User: Which surface of the target, a hemerythrin domain-containing protein from Pseudomonadota, does this 68-residue minibinder cover?

Target: MSKKSPARKSKSAPRGSKAAPKAQEAIALLRADHKKVSDLFAAFETTRSDTKKKKLVDQICMELTVHAQIEEEIFYPAVKAALKDKELIPEATVEHATVKDLIAQVEGVEPNGEMYDAKIKVLSEYVKHHVKEEHNEMFPKAKATKLDMVELGRKMAERKAELLSEYPSDKNSKSRGTLSSFFNKA

Starting binder: QENEEEAAIYEKQLKFLLELIFEYRKKYIEAARNGGDPEEPRKIAKTIAVLIELYAEAYVKLQKAKAQ

Modelled complex:
């Protein structure tokens, strides 16, 4: 008998609360991403270990890449249409290009001293500026629309989980040169 | 003294470079929005990349001056 089904997660809820039954609405999800990245930048500034620096930076790069992707695929198109916007969303999308370029310069790179730290500093300043513009203008305007923010947040959370599960882990590659073909598949 | 004066120079350079980066970001956004010559946004993007490198270099010098 007993095999009781393992559904016993019963008691605990377990998972990291991110799987809450109710989806976070879209802007709350984005603000949480912003806070997480801000906390990671702050941790970087107090870290001296190159091993820990690399882990923090690679996590920052992953979080920013996934965050920008769900905005560009889901949040920005919905908000642009709802506002009939010709300014805010195009501007934010262009700003993402600079962030992606900075990510490309530091992601997966071994910390090599002062220039590495300096590039992380400029990344943090650029991201801080971008986030401030979203919080102060885009998000209030998006909240004033008729968008179903809970449903939008659900789609974004699903896509975020998918992107995180597919995020390249190139340090785990085994040697051969096939790594780049895997990354092109997305 | 000398280290403090040197650090102050680099702090001013960093502030100026960050202002230029965001000024050129505005130019990039405007050029991309206008949809004109696609080379214009590329040239502005290259300028932003140079300013970012200059910022990084000045930041390194600031950190060295503060560590002395």
């Amino acid at each position: 008998m007993s095999k009781k089904s393992p559904a016993r997660k019963s008691k605990s809820a377990p998972r990291g609360s991110k799987a809450a039954p109710k989806a976070q609405e879209a802007i709350a999800l984005l603000r949480a991403d912003h806070k997480k990245v801000s906390d990671l930048f702050a941790a970087f500034e107090t870290t001296r270990s190159d091993t820990k620096k690399k882990k923090l930076v690679d996590q920052i790069c992953m979080e920013l890449t996934v965050h920008a992707q769900i905005e560009e695929e889901i949040f920005y198109p919905a908000v642009k249409a709802a506002l009939k916007d010709k300014e805010l969303i195009p501007e934010a999308t262009v700003e993402h290009a600079t962030v992606k370029d900075l990510i490309a310069q530091v992601e997966g790179v071994e910390p090599n001293g002062e220039m590495y730290d300096a590039k992380i500093k400029v990344l943090s300043e650029y991201v801080k500026h971008h986030v401030k513009e979203e919080h102060n203008e885009m998000f209030p305007k998006a909240k004033a629309t008729k968008l179903d923010m809970v449903e939008l947040g659900r789609k974004m959370a699903e896509r975020k989980a998918e992107l995180l599960s597919e995020y390249p882990s190139d340090k785990n590659s085994k040697s051969r040169g096939t790594l780049s073909s895997f990354f092109n598949k997305a | 003294q000398e280290n403090e004066e040197e650090a102050a120079i680099y702090e001013k350079q960093l502030k100026f470079l960050l202002e230029l980066i965001f000024e050129y970001r505005k130019k990039y956004i405007e050029a991309a929005r206008n949809g004109g010559d696609p080379e214009e946004p590329r040239k502005i993007a290259k300028t932003i990349a140079v300013l970012i490198e200059l910022y990084a270099e000045a930041y390194v010098k600031l950190q060295k001056a503060k560590a002395q």

Model: Its two helices cover a mostly helical patch, spanning roughly target residues 86 to 102 and 114 to 133. Ala118, Val94, Val122 and Tyr126 offer hydrophobic surface there, among glutamates and lysines. All structures and binding effects here are computed predictions, not experimental findings.

User: Is binding enhanced by valine in place of the binder's Phe22?

Model: No, it is predicted to be greatly diminished. Phe22, on the first helix, rests against target Tyr126 and His129, and with valine the binder cannot be placed reliably. Losing the broad ring probably removes an anchor. The starting design remains the reference, the best so far.

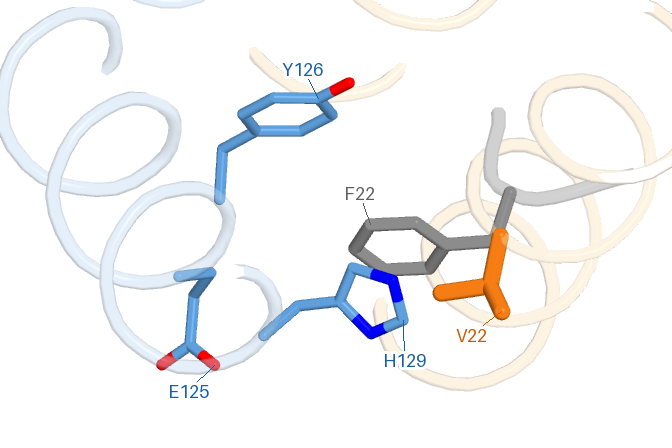
Valine in place of Phe22 near target Glu125, Tyr126 and His129, with the old side chain gray, the new orange and target residues blue. Dashes in these pictures mark polar contacts in a single prediction; the text follows the consensus of the predictions, so the two can differ.

User: Does glutamate in place of the binder's Arg33 weaken binding?

Model: No, predicted binding looks unaffected. This first-helix arginine only grazes target Lys86 and Glu87, while glutamate grazes Lys86 and Pro90, and binder Arg25 gains contact with target Val94. Such glancing contact may explain why reversing the charge matters little. The reference stays.

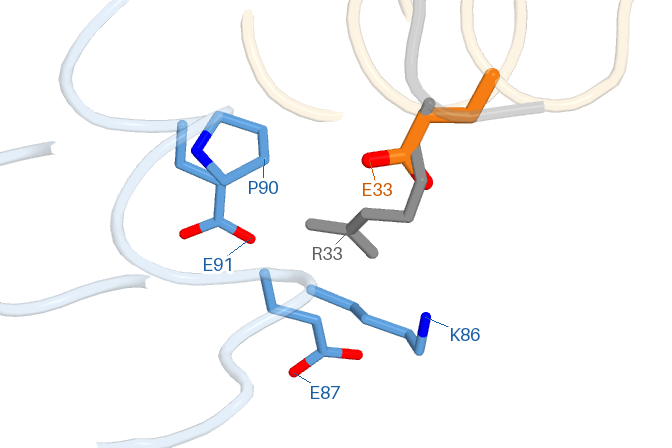
Glutamate in place of Arg33, with target Lys86, Glu87, Pro90 and Glu91.

User: Would alanine in place of Arg33 leave the binder binding any differently from the reference?

Model: No, essentially no differently in the prediction. Alanine makes no lasting target contact, suggesting that arginine's brush with the target loop contributes little. Arg33 stays.

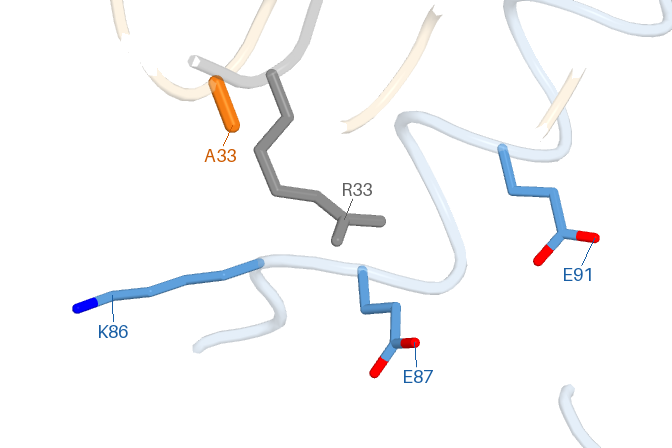
Alanine in place of Arg33, with target Lys86, Glu87 and Glu91.

User: Does isoleucine in place of the binder's Tyr59 strengthen binding?

Model: No, predicted binding gets much weaker. Tyr59, on the second helix, lies against target Ala118 and Lys121, whereas the variant has no dependable bound arrangement. Shorter, branched isoleucine probably cannot cover that surface as a flat ring does, so Tyr59 stays.

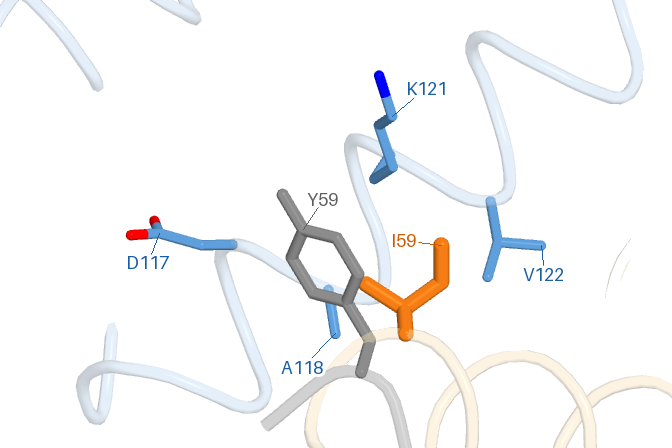
Isoleucine in place of Tyr59, with target Asp117, Ala118, Lys121 and Val122.

User: With valine in place of the binder's Ile52, how does the variant compare with the reference?

Model: It is predicted to bind worse. Ile52, on the second helix, meets target Val122, and with valine the binder's placement becomes uncertain. Valine is just one carbon smaller, so this hydrophobic contact seems to need the full reach. The edit is dropped.

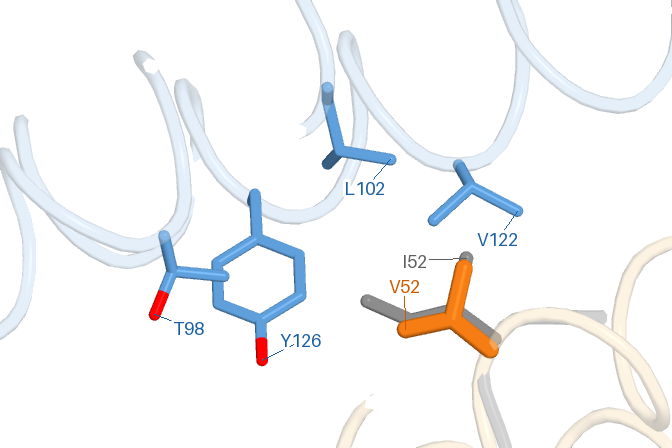
Valine in place of Ile52, with target Thr98, Leu102, Val122 and Tyr126.

User: Would lysine in place of the binder's Arg33 hurt how it sticks?

Model: No, likely no real effect in the model. Lysine turns arginine's slight touch into a salt bridge with target Glu87, but a charge pair at the rim may gain little over contact with water. The reference is unchanged.

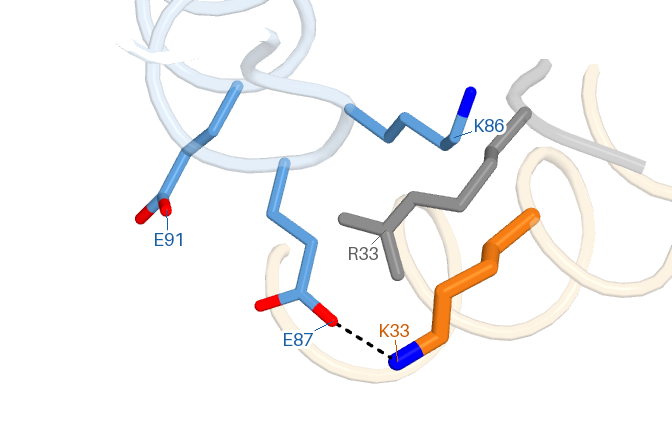
Lysine in place of Arg33, with target Lys86, Glu87 and Glu91.

User: Is binding enhanced by valine in place of the binder's Arg25?

Model: Yes, it is predicted to be enhanced. Arg25, on the first helix, lies against target Glu95 and Tyr126 and forms salt bridges with Glu95 and Glu133. Valine trades these for hydrophobic contact with Val94. Binder Phe22 also reaches target Glu95, and binder Arg33 hydrogen-bonds to the backbone of target Lys86. A smaller residue may let the helix settle better. This variant becomes the reference.

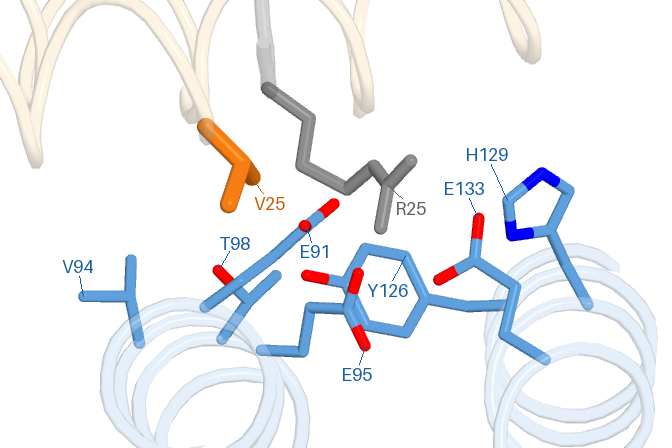
Valine in place of Arg25, with target Val94, Glu95, Tyr126 and Glu133 among the residues drawn.

User: Do proline in place of the binder's Phe22 and isoleucine in place of its Val60 together weaken binding?

Model: Yes, they are predicted to weaken it greatly. In the reference, Phe22 contacts target Glu95, Tyr126 and His129, and second-helix Val60 contacts Glu114. The variant has no trustworthy placement. Proline removes the ring and tends to disrupt helices, making it the likelier cause, though this pair cannot establish that. Neither edit is kept.

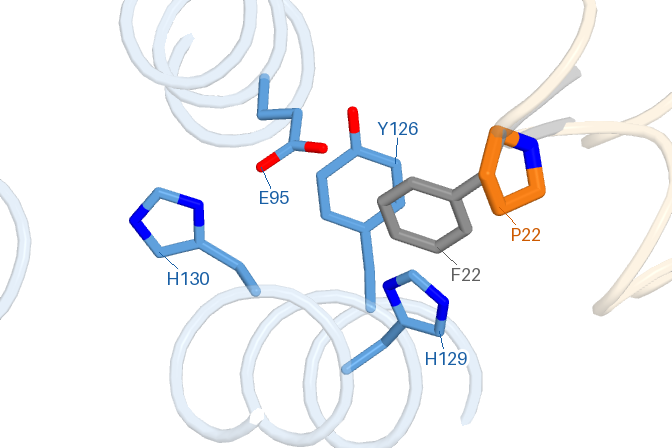
Proline in place of Phe22, with the variant laid onto the reference's pose, beside target Glu95, Tyr126, His129 and His130.

User: Would arginine in place of the binder's Lys64 change binding relative to the reference?

Model: Yes, it is predicted to bind more strongly. Lys64, late in the second helix, forms a salt bridge with target Glu114. Arginine keeps the bridge and also nestles against that glutamate, perhaps helped by its broad, flat charged group. The new reference carries Val25 and Arg64.

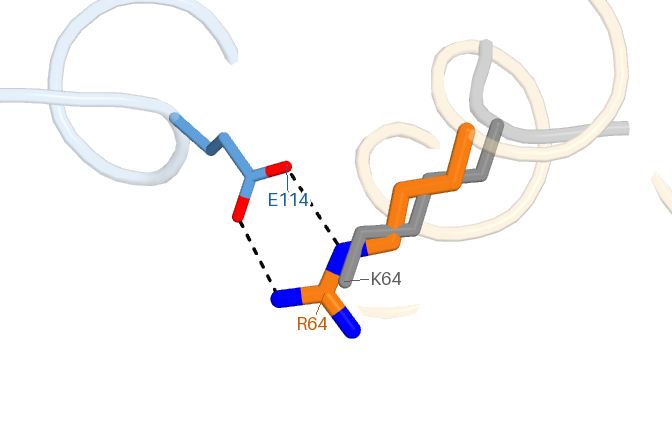
Arginine in place of Lys64, with target Glu114.

User: Does isoleucine in place of the binder's Val60, by itself, strengthen binding?

Model: No, predicted binding stays about the same. Valine touches target Glu114 and Met115. Isoleucine adds Ala118, but binder Arg64 loses its close fit against Glu114, so the effects may cancel. This also points to proline as the problem in the earlier pair. Val60 stays.

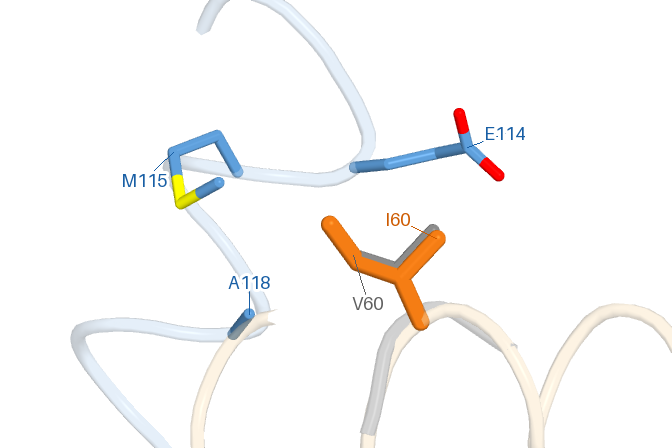
Isoleucine in place of Val60, with target Glu114, Met115 and Ala118.

User: How does the binder compare with the reference given asparagine in place of its Ile29 and glutamine in place of its Tyr55?

Model: It is predicted to bind far worse. First-helix Ile29 rests on target Glu91 and Val94, and second-helix Tyr55 on Val122. With both replaced, no convincing complex emerges. Polar amides probably suit the target's valines poorly, but neither edit can be blamed individually. Both are dropped.

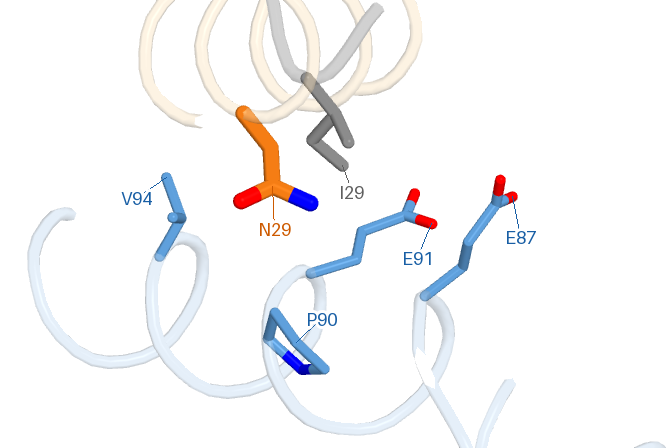
Asparagine in place of Ile29, with target Glu87, Pro90, Glu91 and Val94.

User: Would isoleucine in place of the binder's Leu18 hurt how it sticks?

Model: Yes, it's predicted to hurt badly. Both side chains contact target Glu125 from the first helix, and binder Ala45 newly touches Phe183 near the target's end. These contacts don't explain the loss, though branching closer to the backbone might fit this helix poorly. Leu18 stays.

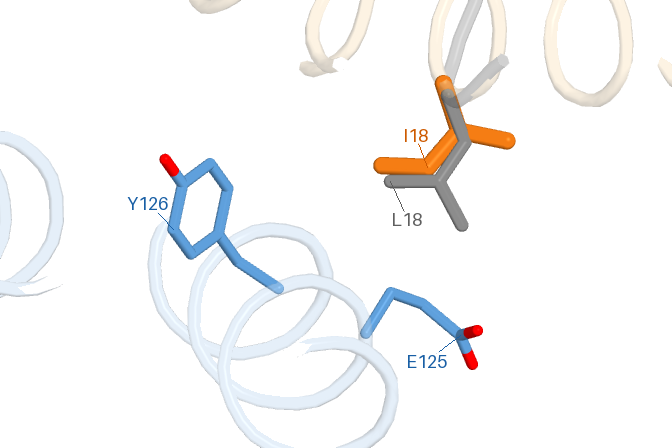
Isoleucine in place of Leu18, with target Glu125 and Tyr126.

User: Is binding enhanced by aspartate in place of the binder's Val25 together with isoleucine in place of its Ala56?

Model: Yes, the prediction is enhanced binding. On the second helix, Ala56 touches target Ala118 and Lys119, while isoleucine spans Met115, Ala118 and Val122. Aspartate gives up valine's contact with target Val94 and hydrogen-bonds to Tyr126, though it sits near the like-charged Glu95. Binder Ile29 gains target Pro90, while binder Glu53 loses its salt bridge to target Lys119 and binder Arg64 fits less closely against Glu114. Fuller hydrophobic packing is a plausible reason, but neither edit is tested alone. Both enter the reference.

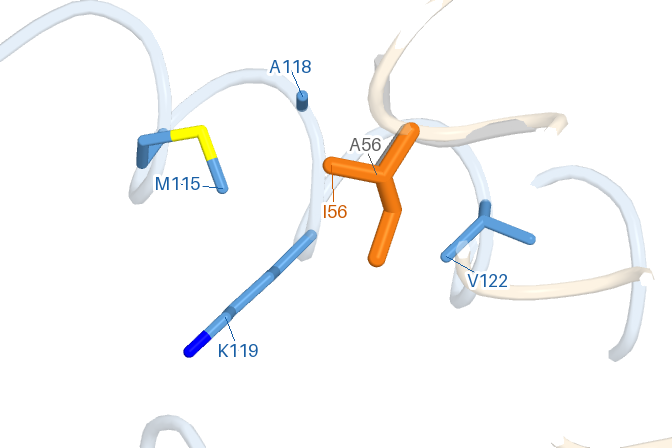
Isoleucine in place of Ala56, with target Met115, Ala118, Lys119 and Val122.

User: Do valine in place of the binder's Phe22 and tryptophan in place of its Tyr55 weaken binding?

Model: No, modelled binding looks unaffected, although the binder shifts. Valine keeps target His129 but loses Tyr126. Tyr55 contacts target Lys121 and Val122, whereas tryptophan covers Val122, Glu125 and Tyr126. Binder Leu18 moves from target Glu125 to His129, Asp25 gains Val94, and Ala45 gains Phe183, while binder Ile21 leaves target Tyr126 and Ile56 leaves Met115. Valine at 22 is costly in the starting design, so tryptophan may be compensating at Tyr126, or the intervening edits may cushion the loss. The reference stands.

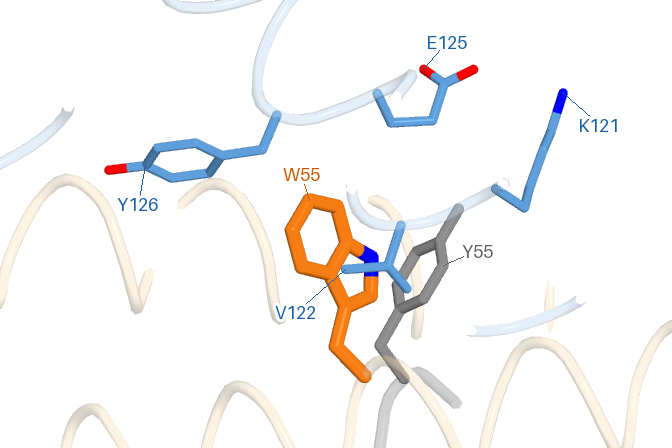
Tryptophan in place of Tyr55 in the paired variant, with target Lys121, Val122, Glu125 and Tyr126.

User: Would tryptophan in place of Tyr55 alone make the binder bind any differently?

Model: No, essentially no differently, as modelled. Tryptophan keeps tyrosine's contacts with target Lys121 and Val122 and adds Glu125. Either ring seems to cover enough, and Tyr55 stays.

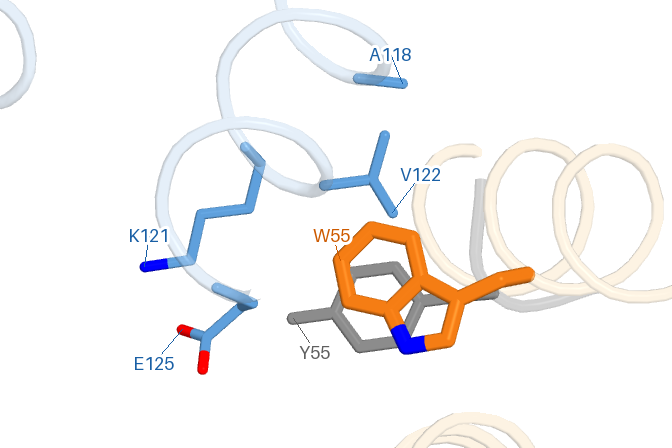
Tryptophan in place of Tyr55, with target Ala118, Lys121, Val122 and Glu125.

User: Does asparagine in place of the binder's Val60 strengthen binding?

Model: No, predicted binding gets far weaker. Both residues touch target Glu114, so the contacts alone give no explanation. Since isoleucine is tolerated here, the position may need a nonpolar side chain near target Met115. The edit is dropped.

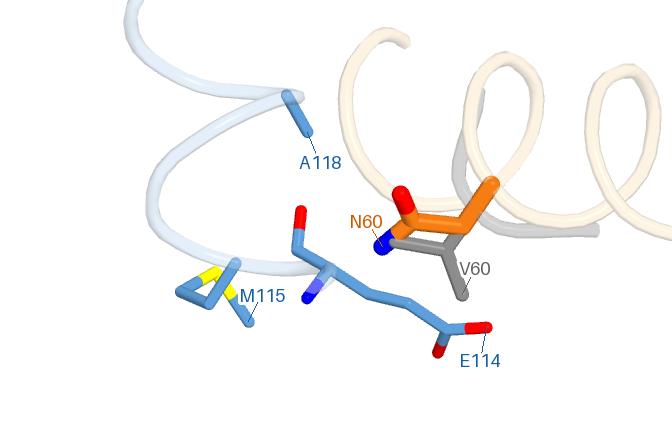
Asparagine in place of Val60, with target Glu114, Met115 and Ala118.

User: Which design is best overall?

Model: The one carrying Asp25, Ile56 and Arg64. It is predicted to bind far better than the start, with a confidently modelled interface.

Final binder: QENEEEAAIYEKQLKFLLELIFEYDKKYIEAARNGGDPEEPRKIAKTIAVLIELYIEAYVKLQRAKAQ

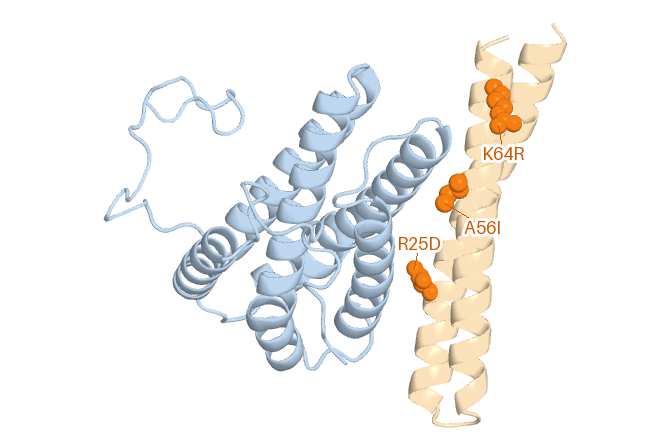
The whole final complex, target pale blue and binder pale orange, with side chains that differ from the start as orange spheres.

User: What does this target want from a binder?

Model: The predictions favor hydrophobic coverage of target Met115, Ala118, Lys121 and Val122. On the binder's second helix, that means isoleucine at 52 and 56, tyrosine or tryptophan at 55, tyrosine at 59, and valine or isoleucine at 60, with arginine at 64 pairing with target Glu114.

On the first helix, they favor leucine at 18 against target Glu125, phenylalanine at 22 against Tyr126 and His129, and keeping isoleucine at 29 against Val94. Position 25 does better with something smaller than arginine, although aspartate's support comes only alongside Ile56. Position 33 tolerates every replacement tried.

The predictions argue against shrinking binder residues 52 or 59, isoleucine at 18, asparagine at 60, and polar amides at 29 and 55 together. Proline at 22 looks harmful, and valine there is tolerated only in a later variant carrying Trp55. An extra salt bridge or contact does not by itself ensure better predicted binding.